How does an antibody grip a surface crowded with acidic side chains and broken up by nonpolar patches? This site on a bacterial plasmid stabilization protein spans helix, strands and loops, and any charged group that a binder covers there needs a partner to replace the water it loses.

The target sequence: MSKYKIFETNRFLDDLEDVGSNLRKKIYNKIQNYAYPQLKINPYYGQNIKKLINYDPPTWRYRIGDYRLFYEIEQKENIIYIIAIEIRHKAY

The starting antibody Fv: VH: QVQLVQSGAEVKKPGASVKVSCKASGYTFSSYAINWMRQAPGQGLEWMGWIYLLADSTKYADKFQGRVTFTLDTSISTAYMELSRLRSDDTAVYYCARDERSGFGLVYWGQGTLVTVSS VL: DVVMTQSPLSLPVTLGQPASISCRSSQSLVRKNGIIYLHWYLQKPGQSPQLLIYKASNRASGVPDRFSGSGSGTDFTLKISRVEAEDVGVYYCMQGFKSPFTFGQGTKLEIK

Structure prediction before any mutation:
């Protein structure tokens, strides 16, 4: 039972559009199948989750393969804002 | 109180480069992207791109790709925009603005920097 | 690129009367999550642009309630219920849907 809702920001979506359609689909499928199910239950703690130091507002990172998904949490509404994605091997 | 203070006006010749600074205060600099826009005299606003330390994300509008470079100096909370091979049609007021992370638009803008390219 | 088209480009208005500005995009600005990436800015004479409306219909902090935004898809409207002297300037719509982010041509509002 998920407690949180995912809200994908325009920056995150635009980051994804910068890669080719095949690579974009692979990245997004991994995010949907691995990252989002875990984050919807507990976005604060778990495997591959790290709270970044010296960020305000508070910012977390989820590591999946060569990707890092960055997010913030709106506690009042239990919303996870996906604010950016880092793709180390964009040159594919 | 969030502030973005830009460097002063510049006069350049065609073919030169210009580097505009944007010093931020009142917030955690590395947590937000900086967008750059310009406005030619009597014309509308044009988005040039952004730079964001989080996710190592830099994007340039295709029109400026190859001529513009964005950099950050986190030690002094300052963003820079450098435009090379200047042409007379690069004469404009250049603005920096802080991008709100959850999609609320560009709330805080610098005061603008006039760059004049005289042929 | 997403093209943003404003109408009218010049808008003389009598003080106290309503004003309406149209903005049309060459493609939908709505994501499946329901978010509309359309923003409105006012640039007063000699000033930097200031945010008025974000996500089509939300007033930015400090913006009077005489300003309202509406629309979805490709057609958007900014309305001023009663124009005041301080409303003079150029109004821009901007799409934040897809890079390069683009602005409309601007609508110059003047008091006649």
């Amino acid at each position: 039972m998920s407690k949180y809702k995912i809200f994908e920001t325009n920056r995150f979506l635009d980051d994804l559009e910068d890669v080719g359609s095949n690579l974009r689909k692979k990245i997004y499928n991994k995010i949907q199948n691995y990252a989002y199910p875990q984050l919807k239950i507990n976005p604060y703690y778990g495997q591959n989750i790290k709270k970044l130091i010296n960020y305000d507002p508070p910012t977390w990172r989820y590591r999946i393969g060569d990707y890092r998904l960055f997010y913030e949490i709106e506690q009042k509404e239990n919303i996870i804002y996906i604010i950016a994605i880092e793709i180390r091997h964009k040159a594919y | 109180q969030v502030q973005l203070v830009q460097s002063g006006a510049e006069v350049k010749k065609p073919g030169a480069s210009v580097k505009v600074s944007c010093k931020a205060s009142g917030y955690t600099f590395s947590s937000y992207a900086i967008n750059w826009m310009r406005q030619a005299p009597g014309q509308g606003l044009e988005w040039m791109g952004w730079i964001y330390l989080l996710a190592d994300s830099t994007k340039y509008a295709d029109k400026f790709q190859g001529r513009v470079t964005f950099t950050l100096d986190t030690s002094i909370s300052t963003a820079y925009m450098e435009l090379s091979r200047l042409r007379s049609d690069d004469t404009a007021v250049y603005y920096c603005a802080r991008d709100e992370r959850s999609g609320f638009g560009l709330v805080y803008w610098g005061q603008g920097t006039l760059v004049t390219v005289s042929s | 690129d997403v093209v943003m088209t404003q109408s009218p480009l010049s808008l003389p208005v009598t003080l106290g009367q309503p004003a309406s500005i149209s903005c049309r995009s060459s493609q939908s600005l709505v994501r499946k999550n329901g978010i509309i990436y359309l923003h409105w800015y006012l640039q007063k004479p000699g000033q930097s642009p200031q945010l008025l409306i974000y996500k089509a219909s939300n007033r930015a902090s400090g913006v009077p309630d005489r300003f309202s935004g509406s629309g979805s898809g490709t057609d958007f409207t900014l309305k001023i219920s009663r124009v005041e002297a301080e409303d003079v300037g150029v109004y821009y719509c901007m799409q934040g849907f897809k890079s390069p982010f683009t602005f409309g041509q601007g609508t110059k509002l003047e008091i006649k």

All structures and effects described here come from computation, not from experiment. Binder residues are marked HC for heavy chain or LC for light chain, and unmarked residues belong to the target. Numbering is sequential along each chain. The starting design is the current lead until a mutant improves on it.

## HC Y52D + HC K59N + HC R101P

Q: HC Y52 lies against R11, and HC K59 forms salt bridges with D14 and D18. HC R101 touches P57 and I83, hydrogen-bonds to T59 and pairs with E72. What happens with aspartate, asparagine and proline in their respective places?

A: The mutant is predicted to bind far worse. No reliable pose emerges, so its contacts are unknown. Removing positive charges from an acidic interface is a plausible cause, though the edits cannot be judged separately.

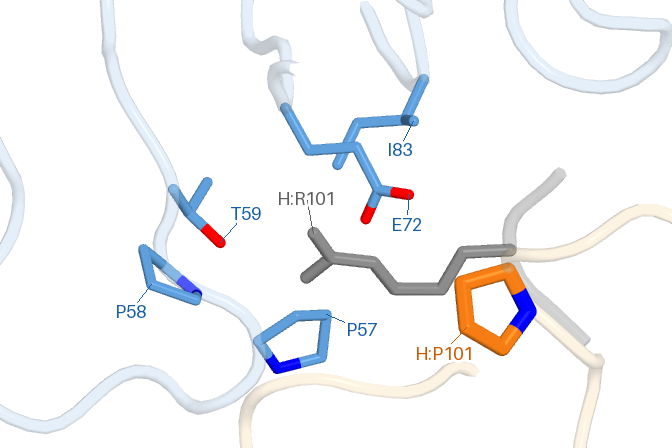
HC R101P is laid onto the earlier pose near P57, T59, E72 and I83, with the old side chain gray, the new one orange and target residues blue. Each close-up shows one of several predicted models, with close polar atoms joined by dashes; only those that persist from model to model count as bonds in the text.

## HC R101S

Q: What if only HC R101 changes, giving serine the place among P57, T59, E72 and I83?

A: Computed binding goes down. Serine hydrogen-bonds to E72 and still touches I83, but the salt bridge and the contacts with P57 and T59 are gone. Arginine probably suits this spot through both reach and charge.

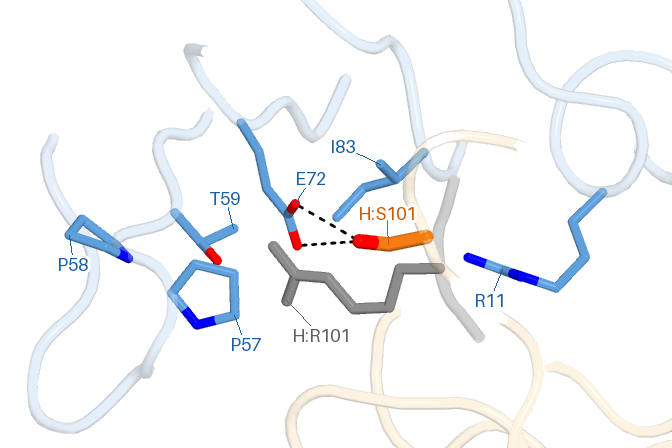
HC R101S is shown with P57, T59, E72 and I83.

## HC S102R

Q: Next door, HC S102 rests against Y81. How does arginine fare here?

A: The modelled interface improves, and this mutant becomes the current lead. Arginine keeps the Y81 contact, lies along E72 and E74, and forms a salt bridge with E72. Elsewhere, LC R31 gains a hydrogen bond to N10. A long, positive side chain likely reaches acidic groups that serine cannot.

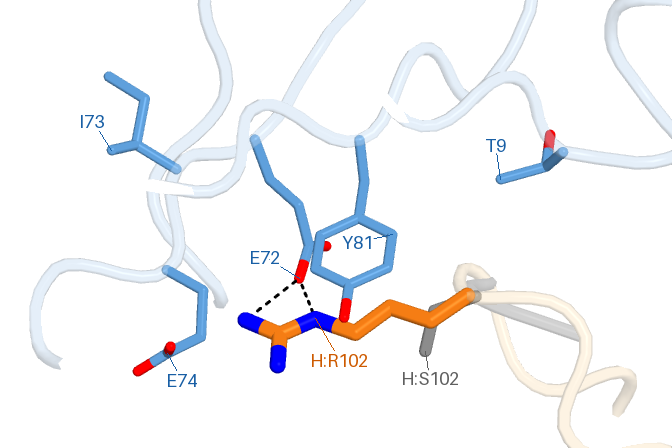
HC S102R is shown with E72, E74 and Y81.

## HC T28P

Q: HC T28 only grazes the target's N54 and D56. What does a rigid proline do there?

A: Predicted binding is about the same, and the edit is not kept. Proline settles against the target's D56, but this peripheral contact seems to add little.

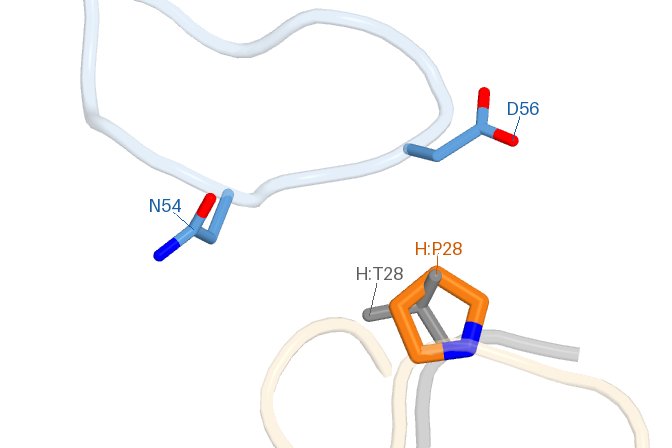
HC T28P appears beside the target's N54 and D56.

## HC Y52F + HC L53Q + LC F97Y

Q: HC Y52 touches R11, HC L53 has no lasting target contact, and LC F97 brushes N10. What follows when they become phenylalanine, glutamine and tyrosine?

A: This mutant is predicted to bind better, and all three edits enter the current lead. HC F52 keeps R11 and adds A84, the backbone of LC Y97 hydrogen-bonds to N10, and HC Q53 stays uninvolved. A ring without a hydroxyl may sit more comfortably by the nonpolar A84, but the gain belongs to the set.

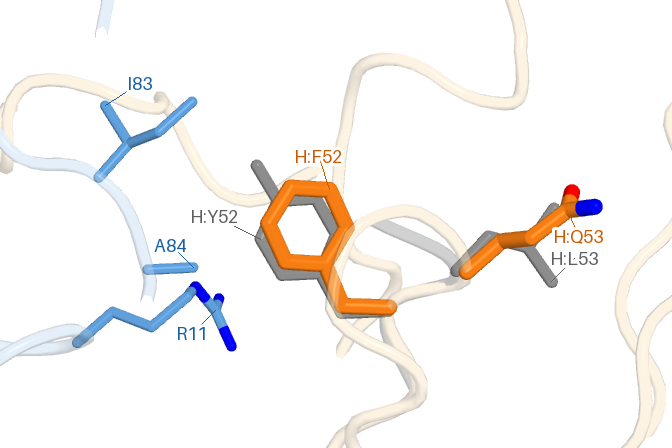
HC Y52F and HC L53Q are shown with R11, I83 and A84.

## HC A55K + LC R31D + LC K32S

Q: HC A55 sits against F70, LC R31 hydrogen-bonds to N10 and touches L13, and LC K32 has no regular partner. What comes of lysine, aspartate and serine at these positions?

A: The modelled interface deteriorates, so the current lead stands. HC K55 leaves F70 for A84 and E86, a salt bridge with D15 and a hydrogen bond to the I85 backbone. LC D31 keeps only L13, and LC S32 makes no stable contact. LC Y97 loses its bond to N10 and HC F52 loses A84, while a repulsion between HC D56 and E86 disappears. The losses may outweigh the gains, with no single edit clearly responsible.

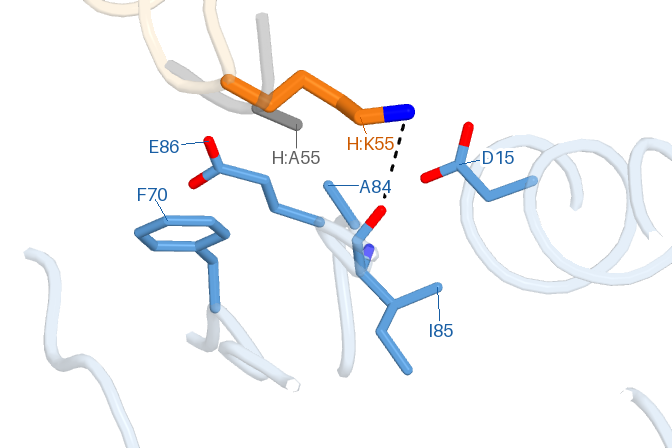
HC A55K is shown with D15, F70, A84, I85 and E86.

## HC A55K

Q: How does the lysine behave as the only edit, replacing the alanine that touches F70?

A: Computed binding holds about level, and alanine stays. Lysine pairs with D15 and touches A84, and LC hydrogen bonds form to Y28 and the backbones of E8 and N10. However, the F70 contact goes, HC W50 loses R11 and D14, and HC F52 loses A84. New polar contacts apparently just offset lost packing.

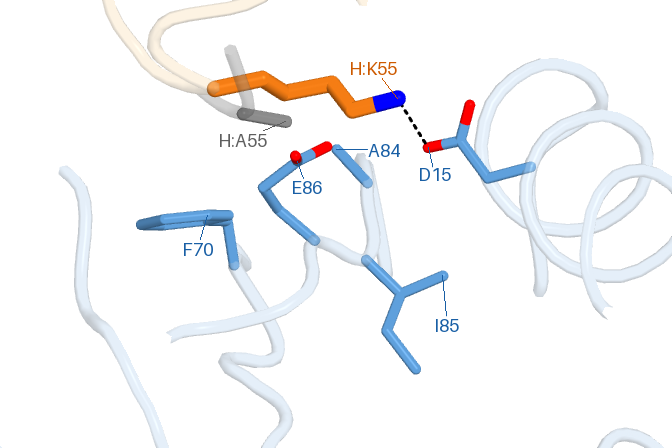
HC A55K appears among D15, F70, A84, I85 and E86.

## LC K32S

Q: LC K32 has no consistent contact with the target. What does serine alone do?

A: The modelled interface is essentially unchanged, and the edit is left behind. Serine finds no partner either, which suggests that a positive charge matters little merely for being near an acidic target.

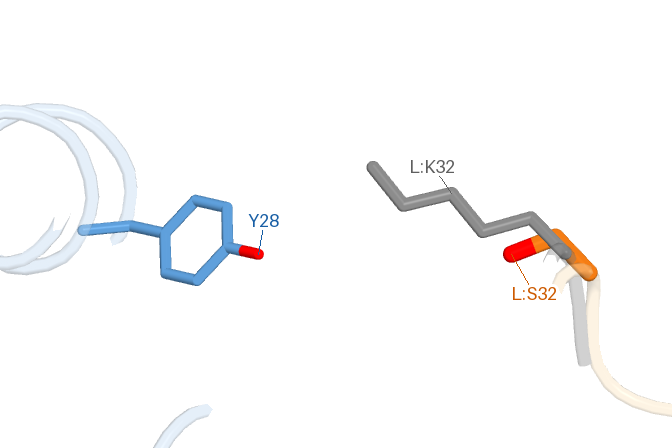
LC K32S is shown with the target's Y28.

## HC S31D

Q: HC S31 hydrogen-bonds to the backbone of the target's D56. How does aspartate compare?

A: Computed binding goes down sharply. The backbone bond survives and aspartate touches Y55, but HC F52 loses A84 and LC R31 loses its bond to N10. HC D56 also moves clear of E86. A larger side chain may shift the fit against this loop, and a negative charge near the target's D56 could add to the cost.

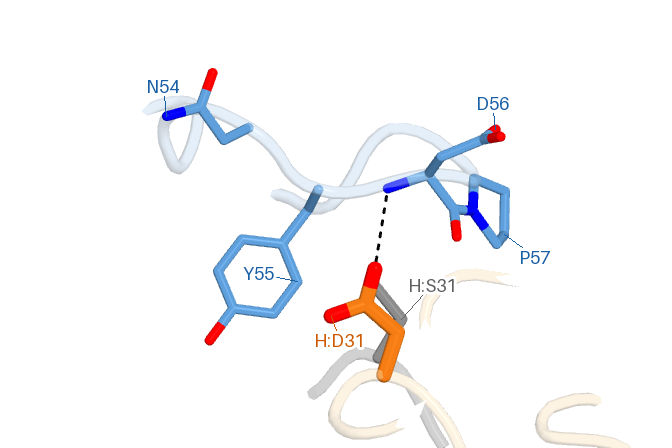
HC S31D is shown with the target's N54, Y55, D56 and P57.

## LC G96L

Q: LC G96 bonds to N10 through its backbone. What happens when it acquires a leucine side chain?

A: The mutant is predicted to bind about as well as the current lead, which keeps glycine. The hydrogen bond persists and leucine adds no contact, consistent with a position that works through its main chain.

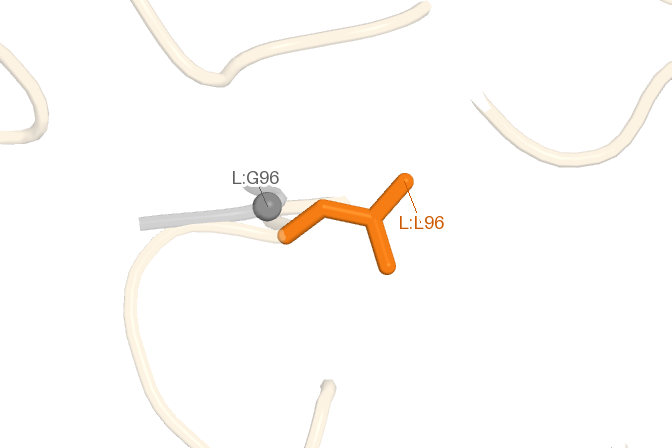
LC G96L is shown with no target residue near enough to draw.

## LC S99I

Q: LC S99 hydrogen-bonds to D14 through both backbone and side chain. What is the effect of isoleucine?

A: This mutant is predicted to bind worse. Isoleucine only skims D14, HC K59 loses its salt bridge to that residue, and LC Y97 loses its bond to N10. A branched hydrocarbon cannot replace a hydroxyl as a partner for a carboxylate, and it probably disturbs the surrounding polar network.

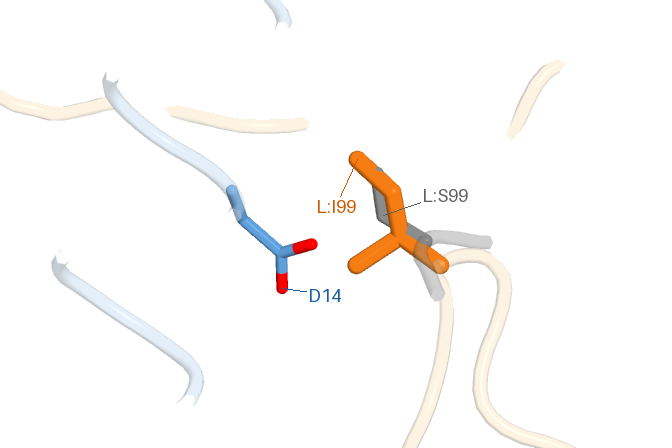
LC S99I appears beside D14.

## HC W50A

Q: The large ring of HC W50 lies against R11 and D14. What if it is cut back to alanine?

A: Computed binding hardly moves, and tryptophan is retained. Alanine scarcely reaches R11, while HC K59 gains a salt bridge with D15. That pairing may compensate, or the ring may contribute less than its size suggests.

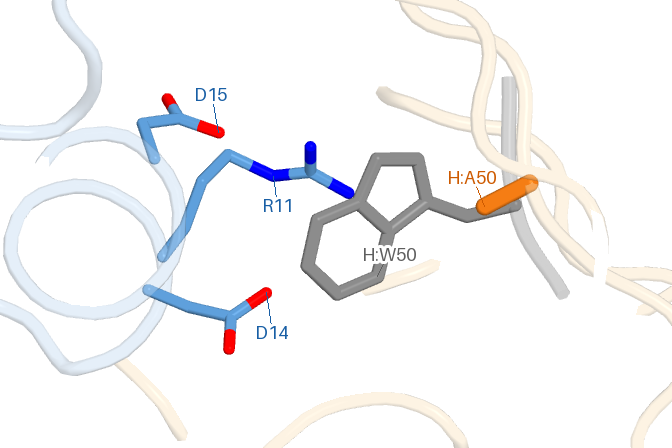
HC W50A is shown with R11, D14 and D15.

## HC G105I

Q: HC G105, in the third heavy-chain binding loop, makes no sustained target contact. What does isoleucine do here?

A: Computed binding goes up, and the edit joins the current lead. Isoleucine does not engage the target either, and HC F52 loses A84, so the contacts do not explain the gain. Replacing a flexible glycine might steady the loop that carries HC R101 and HC R102.

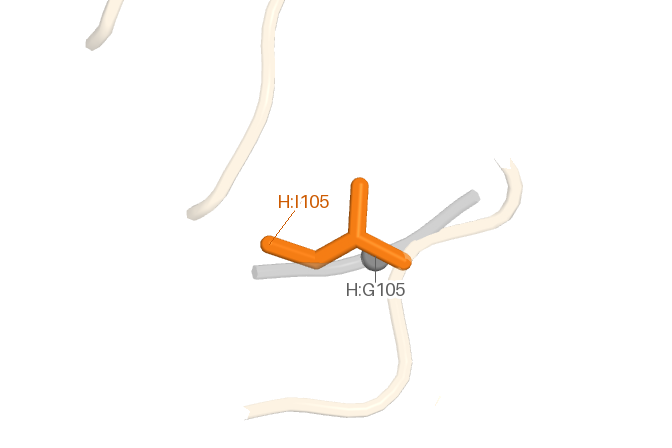
HC G105I is shown with no target residue within drawing range.

## LC R31D

Q: In the current lead, LC R31 bonds to N10, touches L13 and forms a salt bridge with E17. What does reversing its charge do?

A: Predicted binding stays roughly where it was, and arginine remains. Aspartate gives up those contacts and merely brushes F7. They seem dispensable, perhaps because water readily replaces exposed polar partners.

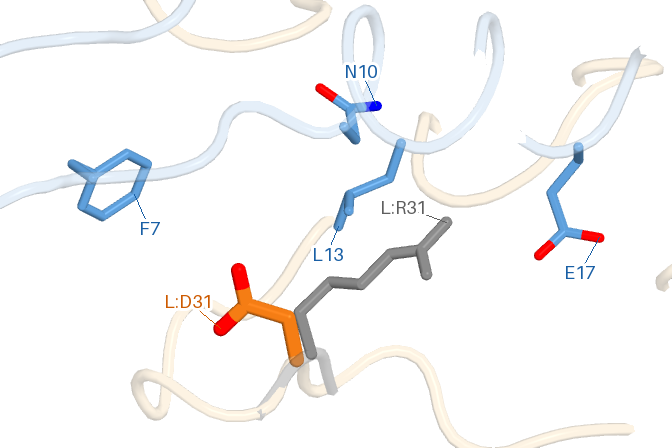
LC R31D is shown with F7, N10, L13 and E17.

## LC V30L + LC R31D + LC Y97F

Q: LC V30 has no stable contact, LC R31 meets N10, L13 and E17, and the LC Y97 backbone bonds to N10. How do leucine, aspartate and phenylalanine fare together?

A: The modelled interface comes out about even, and none of the edits is carried forward. LC L30 and LC D31 make no lasting contact, LC F97 grazes N10, and LC K32 gains a salt bridge with E8. This side of the interface appears able to trade one contact for another.

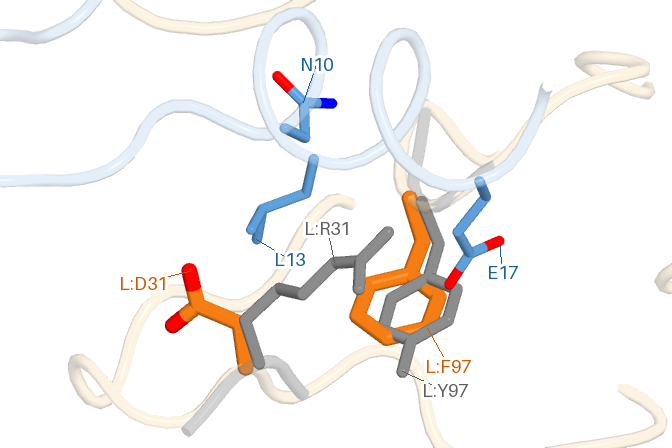
LC R31D and LC Y97F are shown with N10, L13 and E17.

## HC S31Y

Q: What if HC S31, bonded to the backbone of the target's D56, becomes an uncharged, aromatic tyrosine?

A: The modelled interface deteriorates severely. Tyrosine lies against N54 and Y55 and bonds to the N54 backbone instead, while HC Y32 loses P57 and HC R102 loses E74. Since aspartate is also costly here, limited room is a likelier common cause than charge.

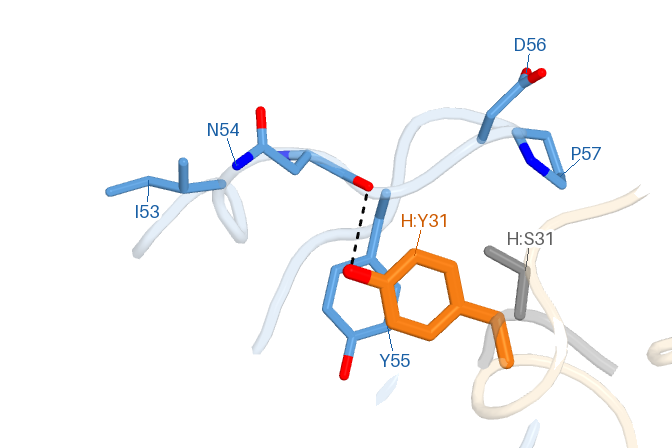
HC S31Y appears with the target's N54, Y55, D56 and P57.

## HC Y32L

Q: HC Y32 rests on P57. How does leucine, nonpolar but without a ring, compare?

A: The mutant is predicted to bind much worse. Leucine makes no firm contact, HC R102 stops packing against E72 and E74, and HC W50 loses R11. Contacts appear from HC F52 to I83, HC R102 to T9 and HC F104 to R11. Aromatic rings stack well on proline, and this pairing probably helps position the rest of the binder.

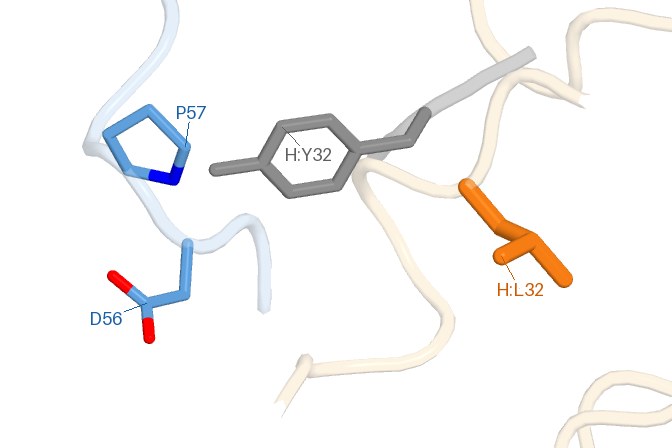
HC Y32L is shown with the target's D56 and P57.

## HC L54S

Q: HC L54 sits among Y55, T59, F70 and I83. What happens with a small, polar serine?

A: Computed binding falls steeply, and leucine stays. The mutant has no dependable pose from which to read contacts. Serine presumably leaves this largely hydrophobic patch unfilled.

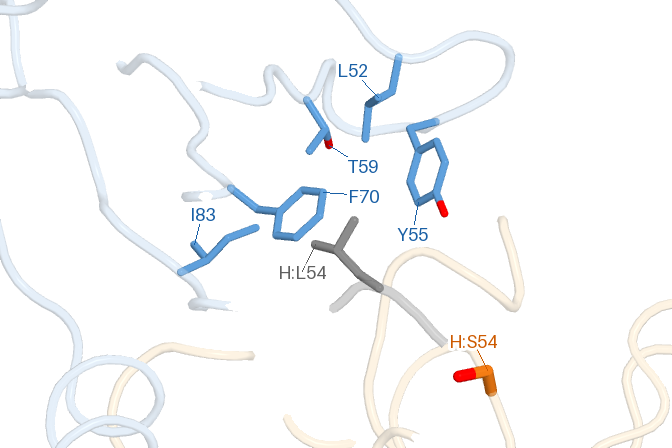
HC L54S is laid onto the earlier pose among L52, Y55, T59, F70 and I83.

## The resulting design

The best design carries HC Y52F + HC L53Q + HC S102R + HC G105I + LC F97Y and is predicted to bind far better than the start, with a confidently modelled interface.

Its sequence: VH: QVQLVQSGAEVKKPGASVKVSCKASGYTFSSYAINWMRQAPGQGLEWMGWIFQLADSTKYADKFQGRVTFTLDTSISTAYMELSRLRSDDTAVYYCARDERRGFILVYWGQGTLVTVSS VL: DVVMTQSPLSLPVTLGQPASISCRSSQSLVRKNGIIYLHWYLQKPGQSPQLLIYKASNRASGVPDRFSGSGSGTDFTLKISRVEAEDVGVYYCMQGYKSPFTFGQGTKLEIK

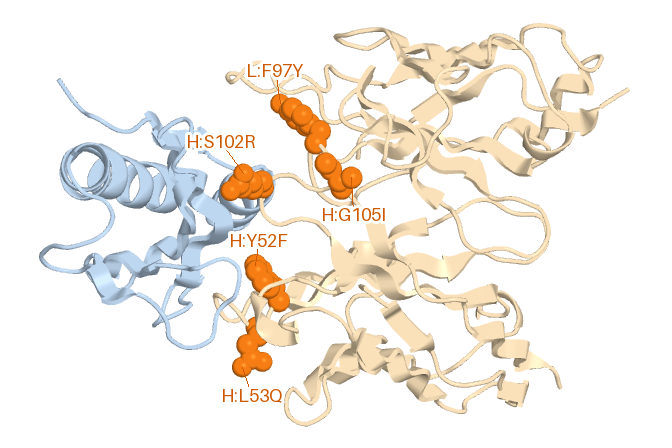
The whole complex shows the target in pale blue and the binder in pale orange, with side chains that differ from the start as orange spheres.

## What this target wants

The predictions favor an interface carried mainly by the heavy chain. Long, positive side chains at HC 101 and HC 102 suit the acidic strand around E72. A hydrophobic leucine at HC 54 covers the patch of Y55, F70 and I83, while the target's loop prefers a small serine at HC 31 and an aromatic ring at HC 32 against P57. On the helix, D14 is best served by a small hydrogen-bond donor at LC 99, with HC K59 alongside.

Isoleucine is also favored over glycine at HC 105, apparently for an indirect reason, and HC F52, HC Q53 and LC Y97 are supported only as a group. HC 28, HC 50, HC 55, LC 31, LC 32 and LC 96 each tolerate the single edit tried, although edits that are harmless separately can be costly together.

The predictions argue against enlarging HC 31, removing the ring at HC 32, making HC 54 small and polar, shortening HC R101, or placing a bulky hydrocarbon at LC 99.